The target is the bacterial large ribosomal subunit protein bL17.

Its sequence is: MRHRKSGRSLGRTSSHRRAMFSNMCCSLIEHELIKTTLAKAKELRGYIEPIITTAKSDSVASRRRLFDKLRSKSAVGKLFTTLGPRYVERPGGYVRVLKCGFRNGDNAPMAIVELVDRPADIEVVEEE

The starting minibinder is: DPEEEEARANVERARSLARQIRRIKREDGGSPEGREEMRFLANGILYYLRMAGAEDAPEWREAEEVLAQ

Predicted complex (target, then binder):
């Protein structure tokens, strides 16, 4: 068993994790305010920050690069039409993570993840 | 003034969460799921008002009441 558990398991785990965070990035881009666990929120910051930085320079190359990461035309569209321009003068720190209590059952710490300077009157969308 | 603008925005964010709590109270306030969501939002309210320096806002007391249930 060529170490099915070692190499392939790590590869599958890494690929599944990247796909999950790609989907969460799309959700954060679309809704700008999401609910998830604190652990996922902190890691999501690492995925979304480079994406928004890339979106500040609208070009065929940057659009292609972000589509390759996100696989969502609507998310890429909003990145270049709305979010890139919004953060053009901000060097980083586009996302805020707010710890908001604990989930029933497993007591996982929960968080709001939001884009800074977002519209104030929007509803939280739950992501897992 | 960027700092004052940020504080006002955080008060408005707290107000938005408070409106969501009031809707949940009307529609689902008796269920465990509704109460859990209200507690989550109440924690968010406290965070925004603390960042805004607006702990005297009425939404602060509203959030505390939810968390005390």
């Amino acid at each position: 068993m060529r170490h099915r558990k070692s190499g392939r398991s790590l590869g599958r785990t890494s690929s599944h994790r990247r796909a999950m965070f790609s989907n969460m990035c799309c959700s954060l881009i679309e809704h700008e305010l999401i609910k998830t666990t604190l652990a996922k929120a902190k890691e999501l910051r690492g995925y979304i920050e480079p994406i928004i930085t890339t979106a500040k320079s609208d070009s065929v190359a940057s659009r292609r690069r972000l589509f390759d990461k996100l696989r969502s035309k609507s998310a890429v569209g909003k990145l270049f039409t709305t979010l890139g321009p919004r953060y053009v003068e901000r060097p980083g720190g586009y996302v805020r993570v707010l710890k908001c209590g604990f989930r029933n059952g497993d007591n996982a710490p929960m968080a709001i993840v939001e884009l800074v300077d977002r519209p104030a009157d929007i509803e939280v969308v739950e992501e897992e | 003034d960027p700092e004052e603008e940020e504080a006002r925005a955080n008060v408005e964010r707290a107000r938005s969460l408070a409106r969501q709590i009031r809707r949940i109270k009307r529609e689902d306030g008796g269920s465990p799921e509704g109460r859990e969501e209200m507690r989550f939002l109440a924690n968010g309210i406290l965070y925004y008002l603390r960042m805004a320096g607006a702990e005297d806002a009425p939404e602060w007391r509203e959030a505390e009441e939810v968390l005390a249930q």

Every structure and binding outcome here comes from computation, and none from measurement.

Our first variant carries two mutations, R19P and Y48R. Arg19, in the binder's first helix, forms a salt bridge with target Asp121. Tyr48, in its second helix, rests against target Leu98 and Glu114 and hydrogen bonds to Glu114 and Arg118. The binder bearing both is predicted to engage the target far less tightly than the start, which remains our working design, the one we build on. No reliable complex emerges. Proline may disrupt its helix, and the new arginine may repel target Arg118, but we cannot separate the two effects.

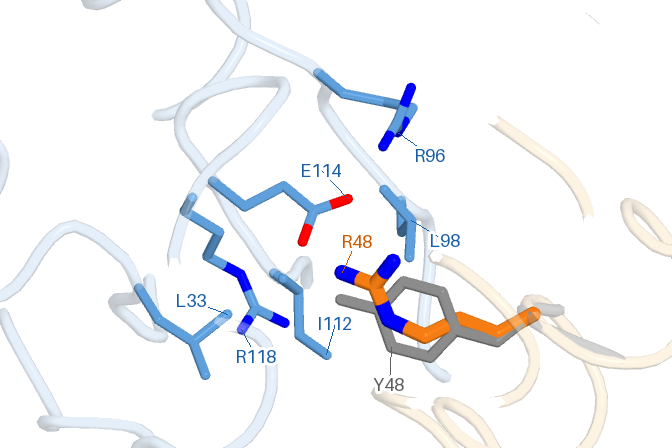
Y48R is laid onto the working design's pose, with the old side chain gray, the new one orange and target residues, including Leu98, Glu114 and Arg118, blue. In every panel, a dashed line is a polar contact in that particular model; only those that persist from model to model count as bonds in the text.

Now take R13F. Arg13, in the binder's first helix, leans on target Arg118 and Ala120, with its positive charge close to those of Arg96 and Arg118. When R13F is introduced, the predicted complex is much weaker, and its geometry is uncertain. Removing a like charge sounds helpful, but a bulky, nonpolar ring is probably a poor match for such charged surroundings.

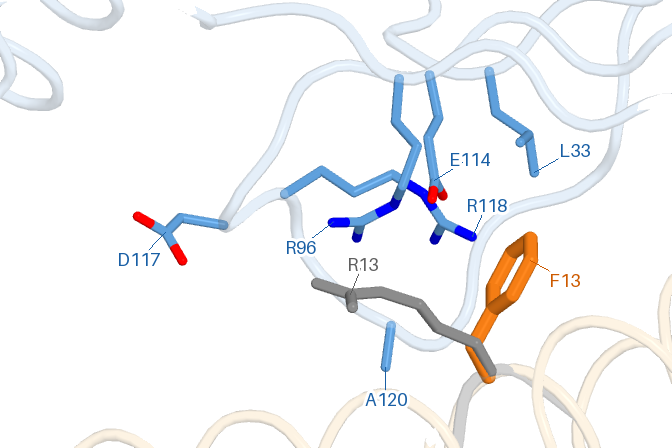
R13F is overlaid on the working design's pose near target Arg96, Arg118 and Ala120.

The next variant pairs R13I, at that same spot beside target Arg118, with E36F. Glu36, in the binder's second helix, touches the target's loop residue Asn104 and hydrogen bonds to its backbone. The prediction flags a possible large loss of affinity, and cannot place the binder with confidence. Both mutations put hydrophobic groups beside polar partners, so either could be responsible.

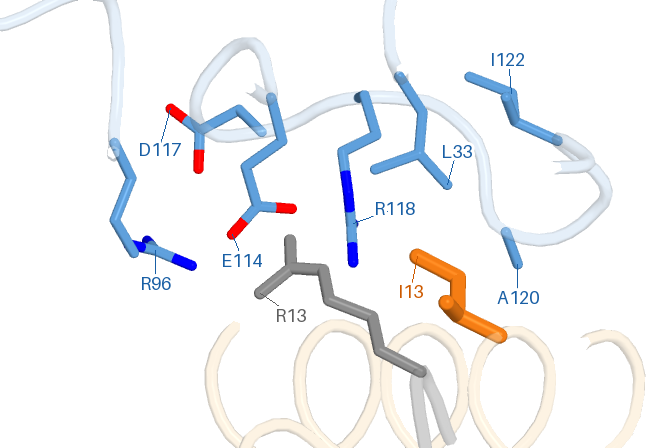
R13I is shown among target Arg96, Glu114, Arg118 and Ala120.

Consider E36L with Y48I. These replace the binder's glutamate beside target Asn104 and its tyrosine against target Leu98, Glu114 and Arg118. Swapped into the working design, the pair is predicted to impair binding severely. We have no dependable structure to inspect, though neither new side chain can form hydrogen bonds, which may be part of the cost.

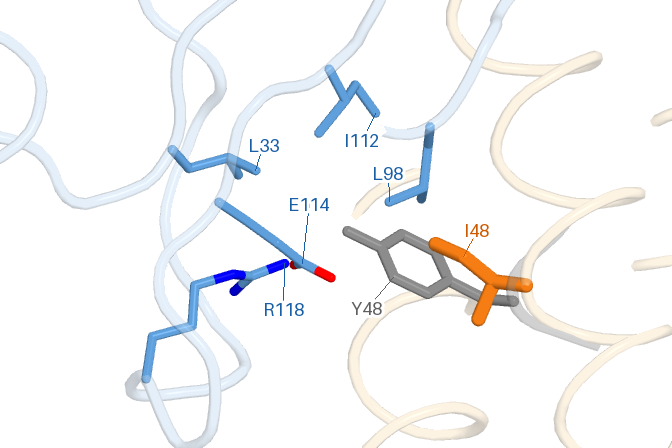
Y48I is superimposed on the working design's pose beside target Leu98, Glu114 and Arg118.

With L17M we change a leucine in the binder's first helix that only grazes target Ile112 and Val124. This variant is expected to bind less strongly. The methionine does settle against Ile112, and binder Phe40 gains contact with target Val124, so the contacts do not explain the loss. We keep the leucine.

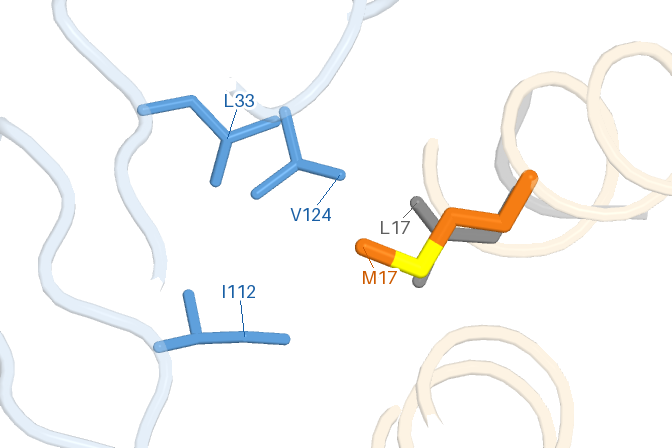
L17M appears with target Leu33, Ile112 and Val124.

Next come R23K and Y48F together. Arg23, in the binder's first helix, makes a salt bridge with target Glu123, while binder Tyr48 offers its hydroxyl to target Glu114 and Arg118. If you make both mutations, predicted binding goes down sharply, and no clear binding mode remains. Phenylalanine keeps the ring and lysine keeps the charge, so the missing hydroxyl or the lysine's shorter reach may matter.

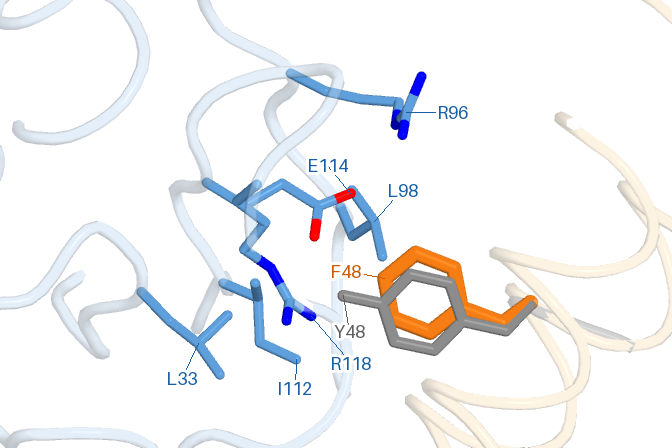
Y48F is laid onto the working design's pose near target Leu98, Glu114 and Arg118.

Now look at S16T. Ser16, in the binder's first helix, hydrogen bonds to Asp121 in a target loop. The binder bearing S16T is predicted to engage the target more tightly than the working design does. Threonine hydrogen bonds to the backbone of target Ala120 and nestles against Asp121 and Glu123. Elsewhere, binder Glu12 meets target Ala120, binder Gln20 bonds to the backbone of target Val124, and binder Leu41 touches that valine, although binder Arg19 loses its salt bridge. Adding a methyl group while keeping the hydroxyl plausibly seats the loop more snugly. We carry S16T forward.

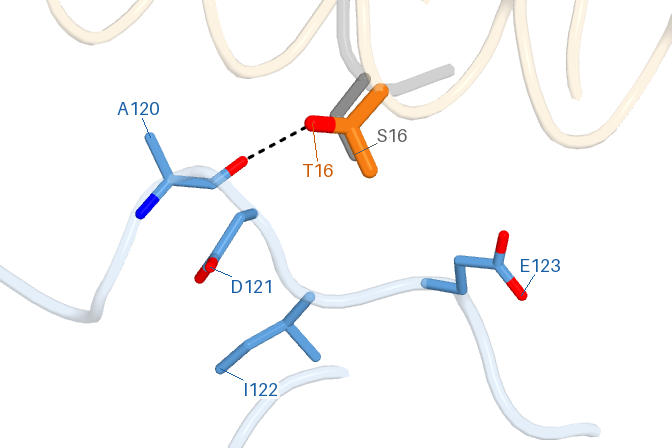
S16T is shown beside target Ala120, Asp121 and Glu123.

On that background we try R13S with Y47R. Binder Arg13 still lies near target Arg96, Arg118 and Ala120, and now also bonds to the backbone of Arg118. Tyr47, in the binder's second helix, rests on Leu98 in a target strand. When both mutations are introduced, the modelled complex is tighter.

The serine hydrogen bonds to target Glu114 and Arg118, while the new arginine lies along target Leu98 and Cys100 and bonds to the backbone of Lys99. Binder Asn10 gains a hydrogen bond to target Arg96. Binder Thr16 trades its contacts with target Asp121 and Glu123 for packing and hydrogen bonding with Arg118, and binder Glu36 loses touch with target Arg103. Serine may relieve charge repulsion while staying polar, and arginine may anchor the second helix to the strand. Neither is tested alone, so they enter the working design as a pair.

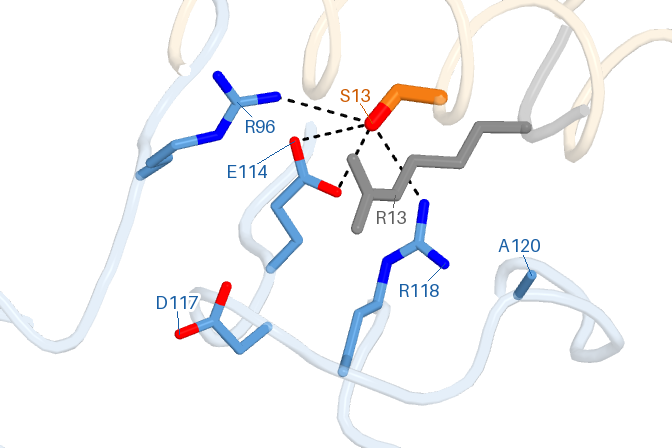
R13S appears with target Arg96, Glu114 and Arg118.

What about F40W? Phe40, in the binder's second helix, sits against the target's strand residues Lys35, Cys100 and Ile112. Here the computation flags a possible steep drop in affinity, with no trustworthy placement of the binder. The larger ring system may simply not fit the space that phenylalanine occupies.

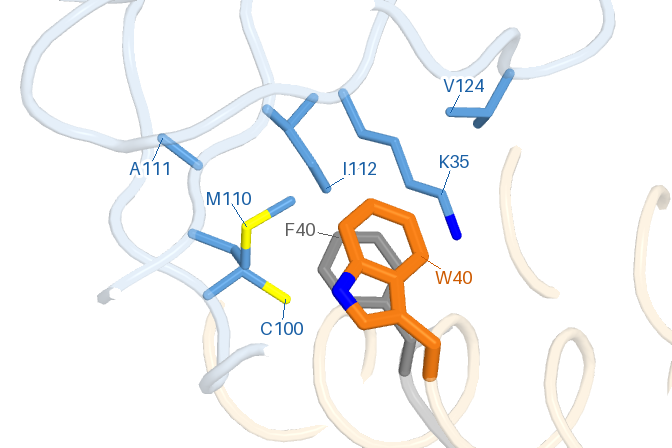
F40W is shown among target Lys35, Cys100, Met110 and Ile112.

We turn to R19I with Y48V. In the working design, binder Arg19 hydrogen bonds to the backbone of target Ala120, and binder Tyr48 touches target Leu98 and bonds to Glu114. Swapped in together, these mutations are expected to impair binding greatly. The arrangement of the complex is unclear, but both replacements are shorter and nonpolar, and could not supply the same side-chain hydrogen bonds.

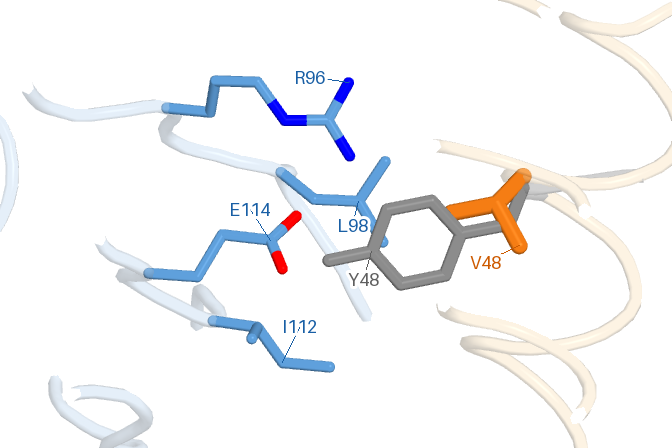
Y48V is overlaid on the working design's pose beside target Leu98 and Glu114.

Y48L changes that tyrosine alone, at its contact with target Leu98 and Glu114. This variant is predicted to bind far less strongly, and yields no convincing complex. With no second mutation involved, we can infer that a hydrophobic side chain is not enough here. The position probably depends on tyrosine's ring, its hydroxyl, or both.

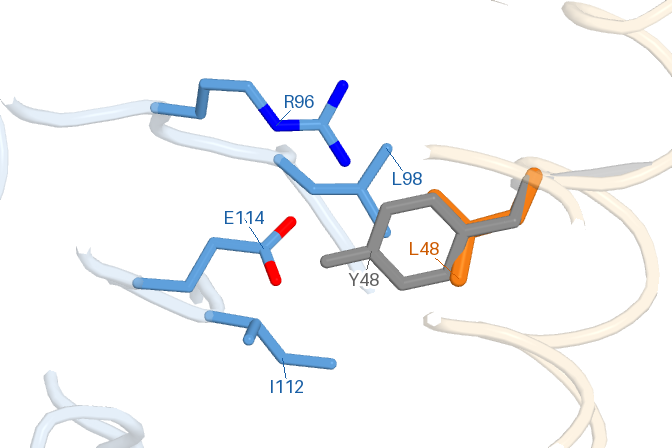
Y48L is superimposed on the working design's pose near target Leu98, Ile112 and Glu114.

A9V and Q20M both lie in the binder's first helix. Ala9 only brushes target Arg96, whereas Gln20 lies against target Glu123 and Val124 and bonds to the valine's backbone. If you make these mutations, computed binding falls a long way, leaving the binder's position unresolved. Losing the glutamine's amide is a plausible cause, though the bulkier valine at binder position 9 could also contribute.

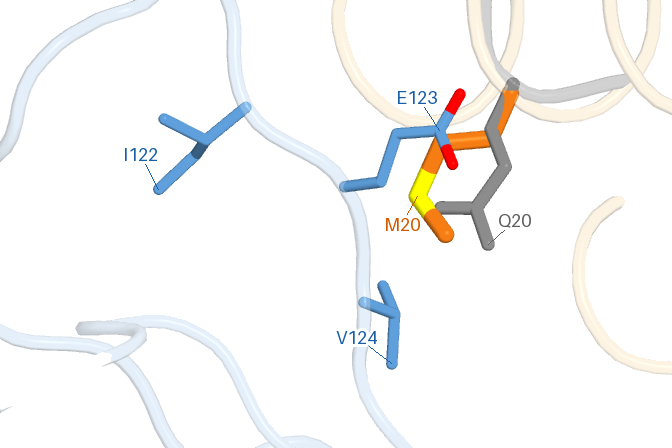
Q20M is laid onto the working design's pose beside target Ile122, Glu123 and Val124.

Now we combine F40Y and Y48M, changing the binder's aromatic contact with target Lys35, Cys100 and Ile112, and its other one with Leu98 and Glu114. The binder bearing both is predicted to hold the target much less tightly than the working design does. Without a credible structure, we cannot tell whether the added hydroxyl or the lost tyrosine matters more.

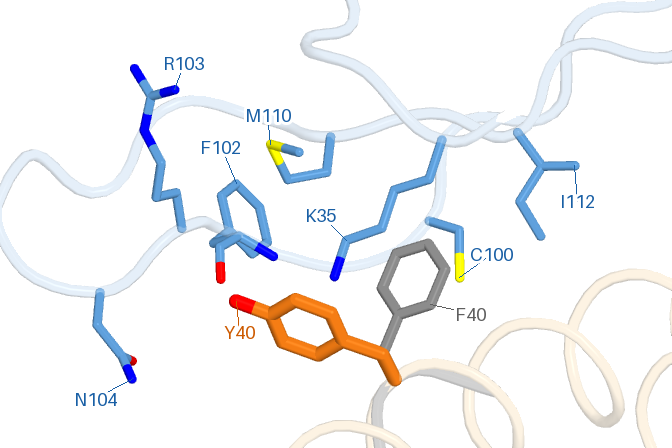
F40Y is overlaid on the working design's pose near target Lys35, Cys100 and Ile112.

Another variant puts F40Y, at the same strand contact, together with E12L. Glu12, in the binder's first helix, touches target Ala120. When these are introduced, the complex is predicted to be far weaker, with no well-defined geometry. Leucine might seem a reasonable neighbor for alanine, but its effect cannot be separated from that of F40Y.

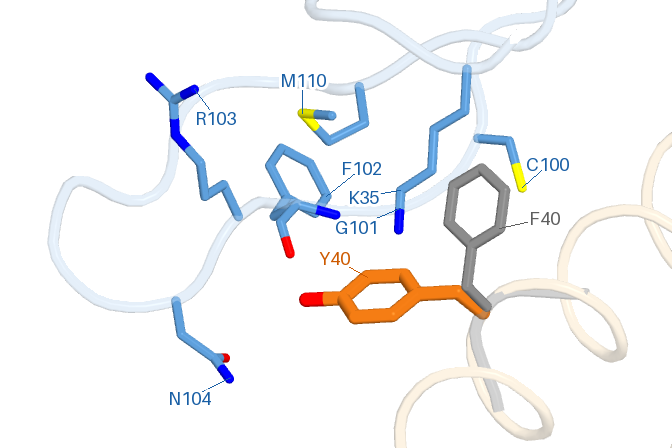
F40Y is set onto the working design's pose beside target Lys35, Cys100 and Met110.

Take N10D. Asn10, in the binder's first helix, hydrogen bonds to target Arg96. The prediction flags a possible major loss of affinity. Aspartate does form a salt bridge with Arg96, but binder Glu6 loses its own bridge to that residue. Two carboxylates one helical turn apart may repel each other and compete for the arginine, although this exchange hardly accounts for the size of the drop.

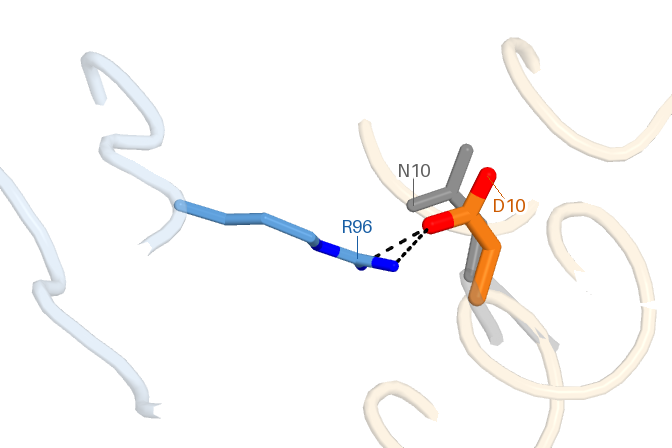
N10D is shown with target Arg96.

Here is F40Y by itself, adding just a hydroxyl to the ring that meets target Lys35, Cys100 and Ile112. Swapped into the working design, it strongly impairs predicted binding, and the binder cannot be reliably positioned. This mutation could therefore account for both pairs that contain it. Together with the tryptophan result, it suggests a close-fitting site with little room for extra bulk or a polar group.

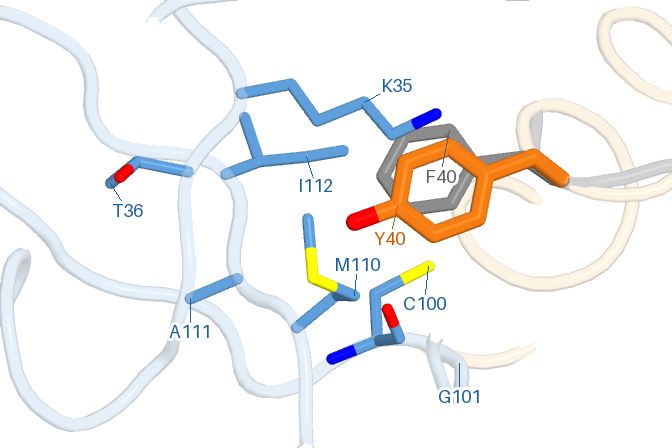
F40Y is superimposed on the working design's pose among target Lys35, Cys100, Ala111 and Ile112.

Now consider R47K. Binder Arg47 lies along target Leu98 and Cys100 and hydrogen bonds to the backbone of Lys99. This variant is expected to bind about as strongly as the working design. Lysine keeps the Leu98 contact and the backbone bond but loses Cys100, and binder Glu5 comes near the like charge of target Asp117. Either long, positive side chain seems to serve, and we keep arginine.

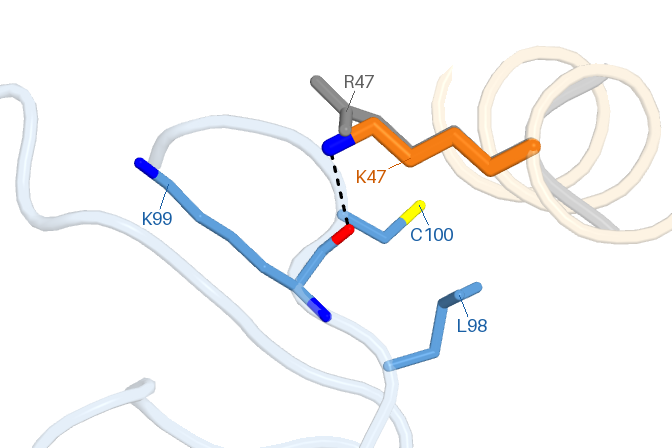
R47K appears beside target Leu98, Lys99 and Cys100.

The best design in this series thus carries R13S, S16T and Y47R, and its predicted binding is far better than that of the start.

Its sequence is: DPEEEEARANVESARTLARQIRRIKREDGGSPEGREEMRFLANGILRYLRMAGAEDAPEWREAEEVLAQ

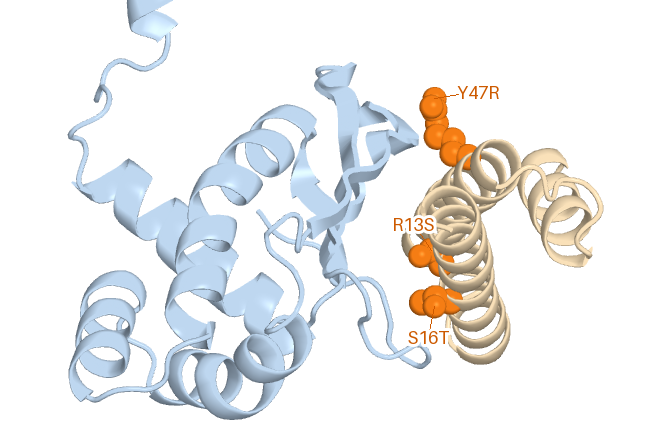
The whole final complex shows the target in pale blue and the binder in pale orange, with the side chains that differ from the start as orange spheres.

So what does this target want from a binder? Along the binder's second helix, the predictions favor phenylalanine at position 40, against target Lys35, Cys100 and Ile112, and tyrosine at 48, touching target Leu98 and bonding to Glu114. At 47, either arginine or lysine can lie on Leu98 and reach the backbone of target Lys99.

Along the first helix, they favor polar side chains: threonine at 16 for the target loop around Ala120, and serine at 13, supported only alongside Y47R, for target Glu114 and Arg118. A neutral asparagine at 10 shares target Arg96 with binder Glu6. The best design also keeps binder Arg19, Gln20 and Arg23 along the target loop from Ala120 to Val124, and binder Glu36 and Glu37 at target Asn104 and Lys35, though none of these is tested alone.

On the binder, the predictions argue against enlarging Phe40, replacing Tyr48, or placing a bulky hydrophobic residue at 13, methionine at 17 or aspartate at 10. They favor closely fitted aromatic rings on the target's strands, with hydrogen bonds along its neighboring loops.